# A minibinder against a MarR family regulator

The binder covered a mostly helical surface of its target, a MarR family transcriptional regulator from Pseudomonadota, where leucines and a tryptophan lay among arginines and glutamates. It approached with two helices and an N-terminal loop. All structures and binding outcomes here were computed, and none was measured.

Target sequence: MPNEKRDLSDETVTAWARLVRISQAVLSKVEADLKAADLPPLSWYDALLELERARPDGLRPYQLQERMLLAQYNMSRLTDRLAKAGYIEREDCSDDGRGQILKIDSAGRGLLQRMWPVYRKAIAAHFAEKLDTDETAALSRMLIKLR

Starting binder, the first lead: QRYYGSKEAFIKRMEREQKEMKEGVEKAEKNGGSVEAVIEESEFFMGMILNDYAEYKELVAAEQ

Predicted complex (target, then binder):
């Protein structure tokens, strides 16, 4: 007989599928709420928040990508759109001659402030209100084990 | 996911925010701008710093 320790249980496979599917479904609902409020995608909030946390020094694009909650396939497209919208500034990095330093603009800080009430309400409606306090704490404890 | 180093780093972020709030209030008073809007923006960012610090403390405690 095969060693049971090497096979995945039905419960494990089910939990894995739920983690993937439900996280994507919840994020989609949050994005929909932002769009319904005529706000930019969550990726813009995500990027601006990390640049805010990196004030005043800013971040290179690869550092921003590493810190962001949401995976980005095309960082240059994202940063180009943020810069064209006036939410970030890009400074040439003298050290390597090919890099940029990204810094949040005052308009970008204003966008964070405007987006948060809608984003907070979306988190509440699609995630937080589905769980009680004990369930939220237990979920957080279990998820940190997966880091 | 986001771990920004130290208690000292969070203190420095808060001090910078408070300094910027004072400057913004002074500019608003002189230029006839909204002092309330300056304070509301600063409260938002100070709240973010406090939440980040609370998360940092929990992550440090979990690393035991």
């Amino acid at each position: 007989m095969p060693n049971e320790k090497r096979d995945l249980s039905d419960e494990t496979v089910t939990a894995w599928a739920r983690l993937v599917r439900i996280s994507q479904a919840v994020l989609s609902k949050v994005e929909a709420d932002l769009k319904a409020a005529d706000l930019p995608p969550l990726s813009w909030y995500d990027a601006l928040l990390e640049l805010e946390r990196a004030r005043p020094d800013g971040l290179r694009p690869y550092q921003l990508q590493e810190r962001m909650l949401l995976a980005q396939y095309n960082m240059s497209r994202l940063t180009d759109r943020l810069a064209k919208a006036g939410y970030i500034e890009r400074e040439d990095c003298s050290d390597d001659g090919r890099g940029q330093i990204l810094k949040i603009d005052s308009a970008g800080r204003g966008l964070l402030q405007r987006m948060w009430p809608v984003y907070r309400k979306a988190i509440a409606a699609h995630f937080a209100e589905k769980l009680d306090t004990d369930e939220t704490a237990a979920l957080s404890r279990m998820l940190i084990k997966l880091r | 996911q986001r771990y920004y180093g130290s208690k000292e780093a969070f203190i420095k972020r808060m001090e910078r925010e408070q300094k910027e709030m004072k400057e913004g209030v002074e500019k608003a008073e002189k230029n006839g701008g909204s002092v309330e809007a300056v304070i509301e923006e600063s409260e938002f960012f100070m709240g973010m710093i406090l939440n980040d610090y609370a998360e940092y403390k929990e992550l440090v405690a979990a690393e035991q």

A script chose the mutations, making each mutant from the current lead. All mutations were in the binder.

## The N-terminal loop and the helical face

The combination Tyr4Leu, Glu20Thr and Glu63Arg was predicted to destabilize the complex. Tyr4 had hydrogen-bonded to the target's Glu50 and rested against its Arg53 and Arg67, whereas leucine made no lasting contact. Threonine gave up Glu20's salt bridge to target Arg55, and position 63 grazed target Arg147 both before and after. The lost polar interactions probably mattered.

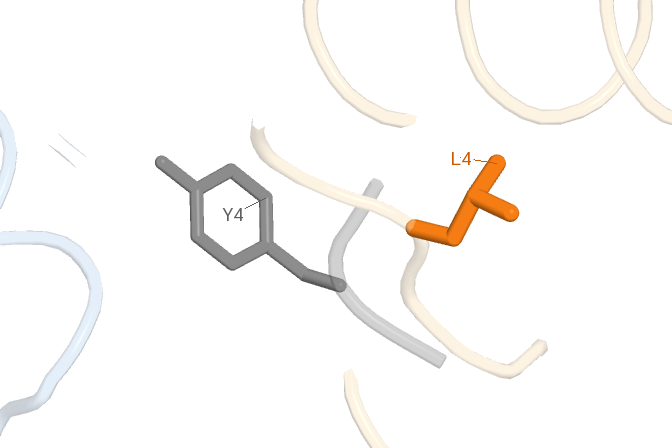
Tyr4Leu, with the old binder overlaid on the new pose and no target residue near enough to draw; close-ups show old side chains in gray, new ones in orange and target residues in blue. These views use one predicted model apiece and draw its polar contacts as dashes; only those that persist from model to model count as bonds in the text.

Phe45Glu with Glu63Tyr greatly loosened the binder's modelled hold. Phe45, in the second helix, had lain against the target's Glu52, Arg109 and Leu112, while Glu63 was peripheral. The mutant had no reliable pose, but a carboxylate would plausibly suit neither the leucine nor the nearby glutamate.

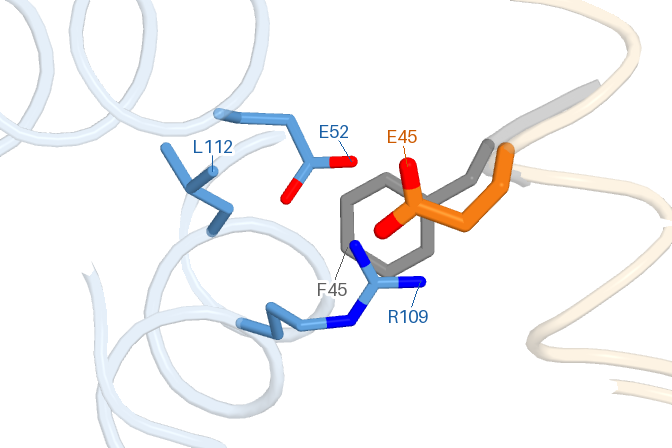
Phe45Glu, overlaid on the earlier pose, with target Glu52, Arg109 and Leu112.

With Arg2His and Met48Leu, the binder was expected to bind more tightly. Arg2 had pressed a positive charge against target Arg53, and histidine withdrew, perhaps relieving repulsion. Leu48 kept methionine's hydrophobic contact with target Leu49 but no longer reached target Glu52. The binder's Tyr3 now met Arg53 and Arg67, while its Tyr4 left Arg67. Both mutations were carried forward, their separate contributions unknown.

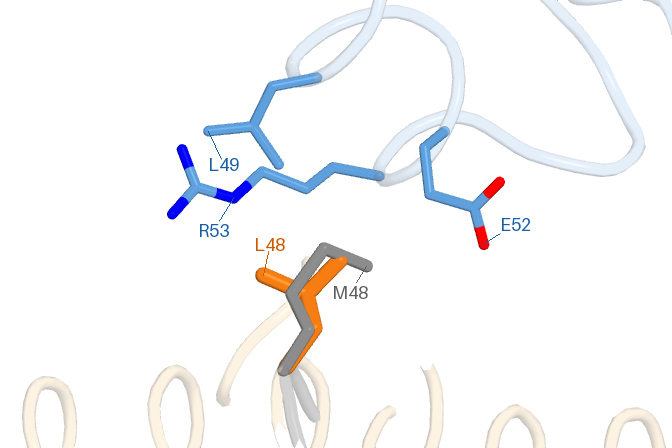
Met48Leu with target Leu49, Glu52 and Arg53.

## The middle of the second helix

For Phe45Arg with Asp52Glu, the computed verdict was a large loss. Arginine replaced the ring with a positive charge where target Arg109 lay close, and glutamate lengthened the side chain that had formed a salt bridge with target Arg53. Either could have disturbed the fit, and no dependable pose emerged to distinguish them.

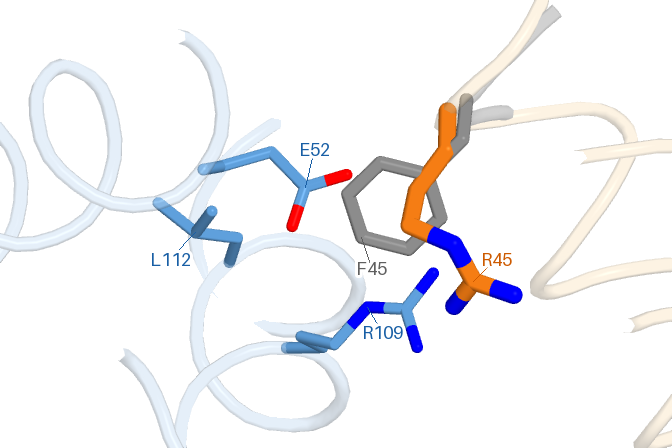
Phe45Arg with target Glu52, Arg109 and Leu112.

Glu41Gln, Phe45Leu and Leu59Tyr together were predicted to destabilize the complex severely. Gln41 stayed against target Gln113 and added a hydrogen bond, and position 59 remained without a steady partner. Leu45, however, reached only target Glu52, losing Arg109 and Leu112, and the binder's Tyr3 slipped off Arg53. Hydrophobicity alone seemed insufficient at position 45.

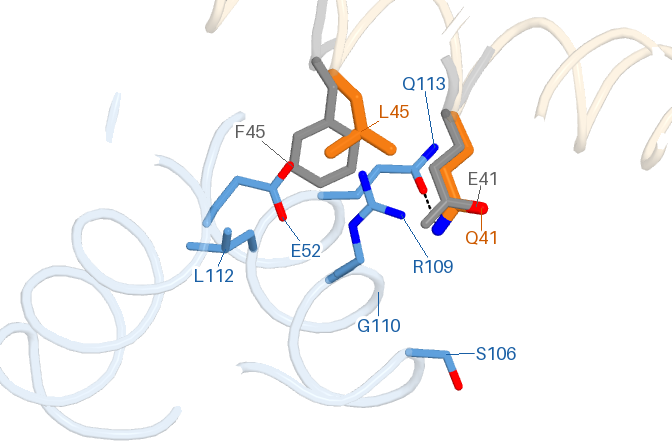
Glu41Gln and Phe45Leu with nearby target residues, including Glu52, Arg109, Leu112 and Gln113.

Glu20Arg, Glu40Ile and Phe44Tyr made the predicted hold far looser. In the current lead, Glu20 paired with the target's Arg55 and Arg109, Phe44 nestled against its Leu112, Gln113 and Trp116, and Glu40 only brushed Gln113. The mutant could not be placed with confidence. Charge reversal beside the arginines and a hydroxyl in a largely nonpolar site were both plausible causes.

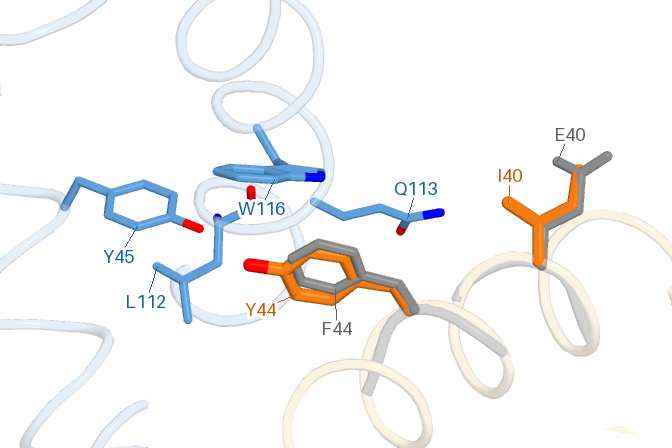
Phe44Tyr and Glu40Ile, overlaid on the earlier pose, with target Tyr45, Leu112, Gln113 and Trp116.

With Phe44Leu, Phe45Tyr and Leu59Ala, the binder was expected to bind much less tightly. Leu59 had no steady target contact to lose, but the neighbouring phenylalanines had shared target Leu112. Shrinking one and adding a hydroxyl to the other may have spoiled that fit, although the pose was too uncertain to tell.

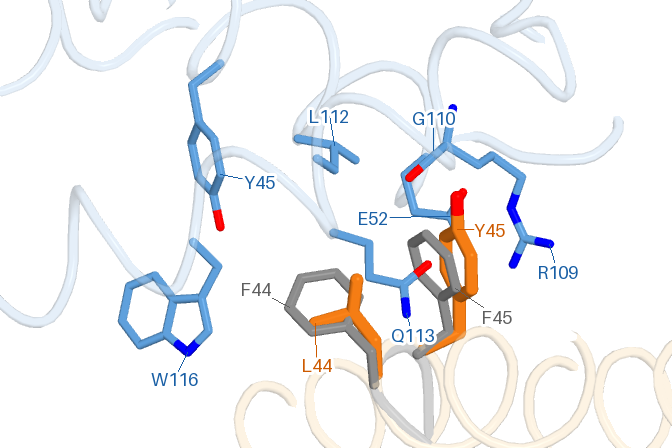
Phe44Leu and Phe45Tyr, overlaid on the earlier pose, with target residues including Glu52, Arg109, Leu112 and Trp116.

## The first helix and its surroundings

The prediction for Glu17Trp, Glu40Tyr and Leu59Glu was a loss. Glu17 had formed salt bridges with the target's Arg55 and Arg109, despite lying near the like charge of its Glu52. Tryptophan found no stable partner, suggesting that bulk could not replace charge. Positions 40 and 59 stayed marginal, while the binder's Tyr3 lost target Arg53 and its Phe45 lost target Leu112.

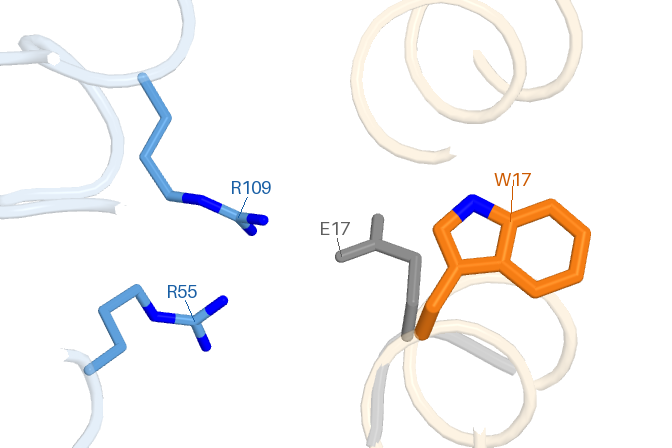
Glu17Trp with target Arg55 and Arg109.

Glu29Lys on its own was predicted to stabilize the complex. Neither side chain at this first-helix position touched the target consistently, so the contacts did not explain the gain. An effect on overall charge or on the binder's own helix was conceivable. The mutant became the current lead.

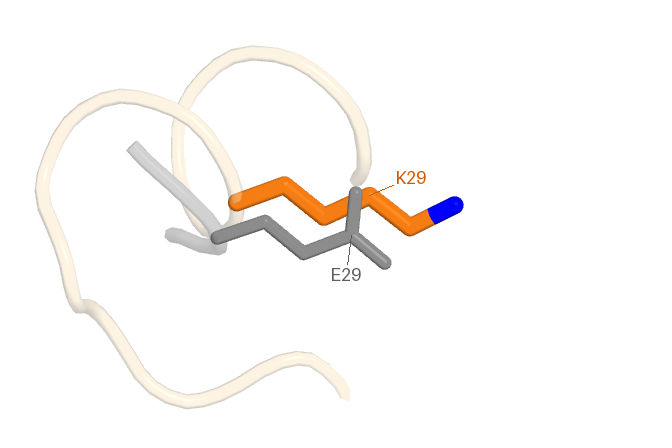
Glu29Lys, with no target residue near enough to draw.

Tyr3Asp with Glu17Lys loosened the computed hold sharply. Tyr3 had by then been resting on the target's Ala54 and Arg67, and aspartate kept neither contact. Lys17 replaced the salt bridges with a positive charge near target Arg109, a likely source of repulsion. The binder's Phe45 also lost target Leu112.

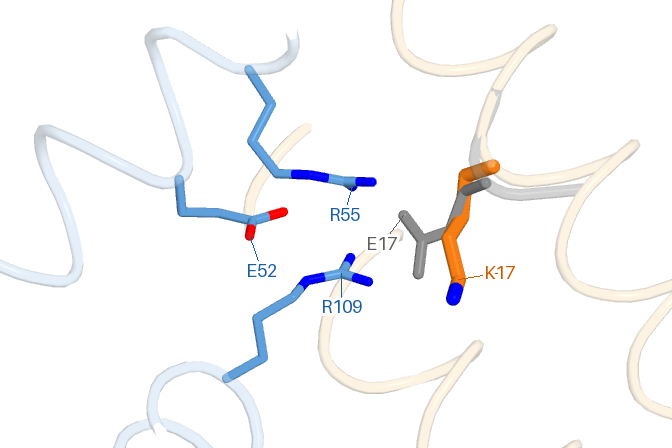
Glu17Lys with target Glu52, Arg55 and Arg109.

With Glu17Tyr and Glu41Gln, the binder was expected to bind less tightly. Tyr17 hydrogen-bonded to target Glu52, and Gln41 again to target Gln113. These neutral bonds apparently did not repay the loss of Glu17's salt bridges to the target's Arg55 and Arg109.

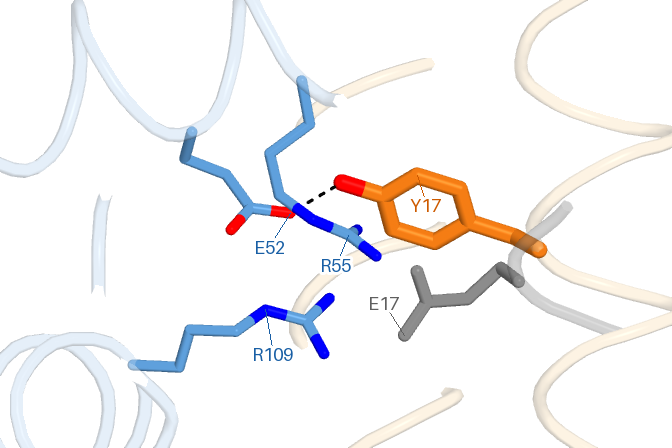
Glu17Tyr with target Glu52, Arg55 and Arg109.

## The second helix and the ends of the chain

Phe45Leu, Glu58Gly and Glu63Asp came out as a large predicted loss. No trustworthy pose was found. Glu58 and Glu63 had contributed little contact, which pointed to removal of the ring lying against the target's Glu52, Arg109 and Leu112, though glycine could also have weakened the helix.

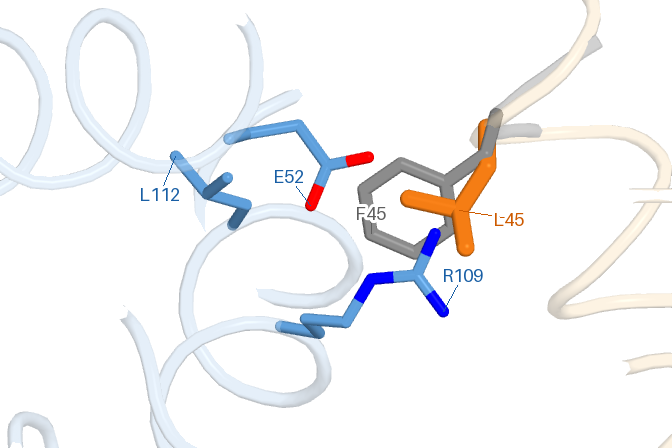
Phe45Leu, overlaid on the earlier pose, with target Glu52, Arg109 and Leu112.

Glu40Leu with Phe45His was computed to destabilize the complex greatly. His45 still lay against the target's Glu52 and Arg109, and hydrogen-bonded to Glu52 and the backbone of Arg109, but it lost Leu112. Leu40 gave up a faint contact with target Gln113, and the binder's Arg16 came near the like-charged target Arg55. A smaller, polar ring seemed a poor substitute for phenylalanine.

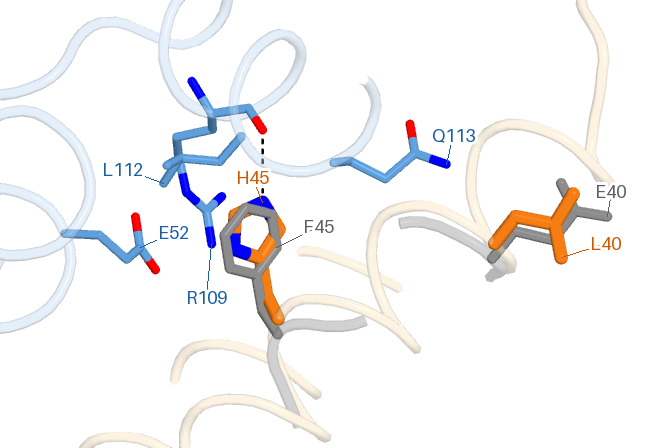
Phe45His and Glu40Leu with target Glu52, Arg109, Leu112 and Gln113.

Glu40Ala, Asp52Asn and Glu58Ser left the modelled hold much looser. Asn52 reduced the salt bridge with target Arg53 to a hydrogen bond, while positions 40 and 58 stayed peripheral. The binder's Arg13 gained a hydrogen bond to the Arg53 backbone, but its Glu17 lost target Arg55 and its Phe45 lost target Leu112. Neutralizing Asp52 was the likeliest cause, though it was not tested alone.

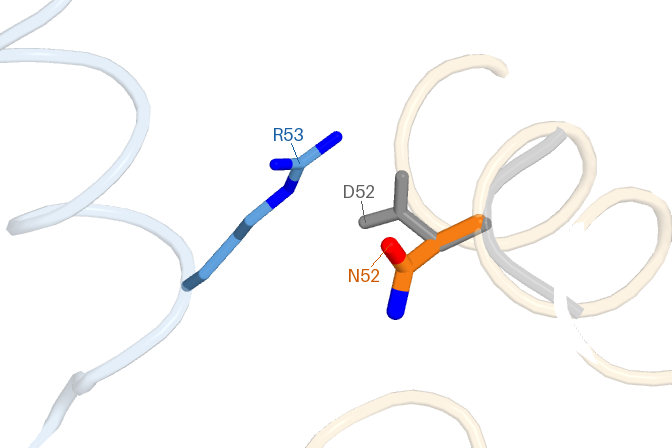
Asp52Asn with target Arg53.

With Glu58Tyr, the binder was expected to bind about as tightly as before. Tyrosine reached target Ile144 from a previously unengaged position, while the binder's Glu17 lost its salt bridge to target Arg55. The effects may have cancelled, and the current lead stayed unchanged.

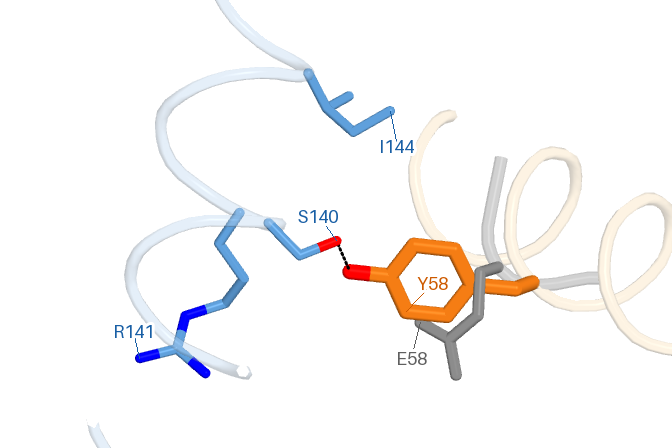
Glu58Tyr with target Ser140, Arg141 and Ile144.

For Tyr3His, Ile11Val and Lys12Glu, the predicted verdict was a gain. His3 gave up tyrosine's contacts with the target's Ala54 and Arg67, and first-helix positions 11 and 12 had no steady partner before or after. The binder's Glu17 also lost its bridge to target Arg55. The contacts offered no explanation for the improvement, and all three mutations were kept.

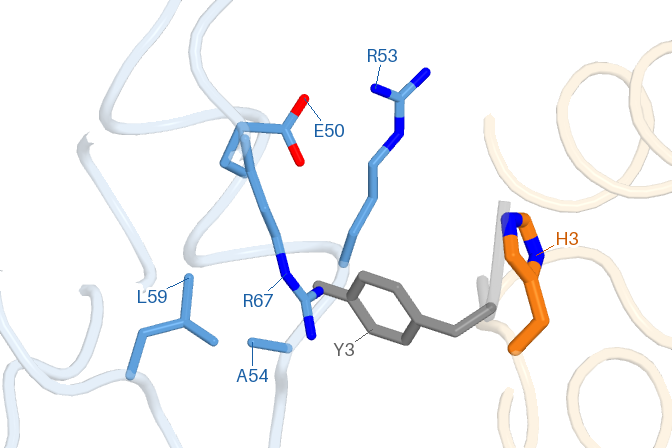
Tyr3His with nearby target residues, including Glu50, Arg53, Ala54 and Arg67.

## What the target wants from a binder

The best design carried Arg2His, Tyr3His, Ile11Val, Lys12Glu, Glu29Lys and Met48Leu. It had a confidently modelled interface and was predicted to bind far better than the starting binder.

Final binder: QHHYGSKEAFVERMEREQKEMKEGVEKAKKNGGSVEAVIEESEFFMGLILNDYAEYKELVAAEQ

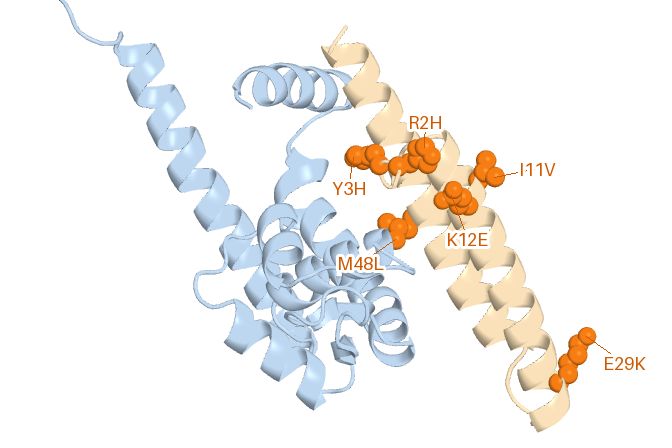
The final complex, with the target in pale blue, the binder in pale orange and side chains that differ from the start as orange spheres.

The predictions favored phenylalanine at binder positions 44 and 45, covering the target's Leu112 and Trp116 and the flanks of its Glu52, Arg109 and Gln113, with leucine at 48 against target Leu49. Every mutant that replaced either phenylalanine fared far worse, although each carried other mutations too.

Around these rings, the predictions favored acidic side chains facing the target's arginines: Glu17 toward Arg109, Glu20 toward Arg55 and Arg109, and Asp52 toward Arg53. Glu17's additional bridge to Arg55 appeared dispensable. At the edges of the final model, the binder's Gln1, Tyr4, Leu59 and Glu63 met the target's Asp57, Arg53, Ile144 and Arg147, respectively.

The changes to avoid, on these predictions, were placing positive charge beside the target's arginines, trading salt bridges for neutral hydrogen bonds, and making either central ring smaller or more polar. The favored changes lay mostly at the margins or away from the interface, leaving the phenylalanines and their acidic neighbours in place.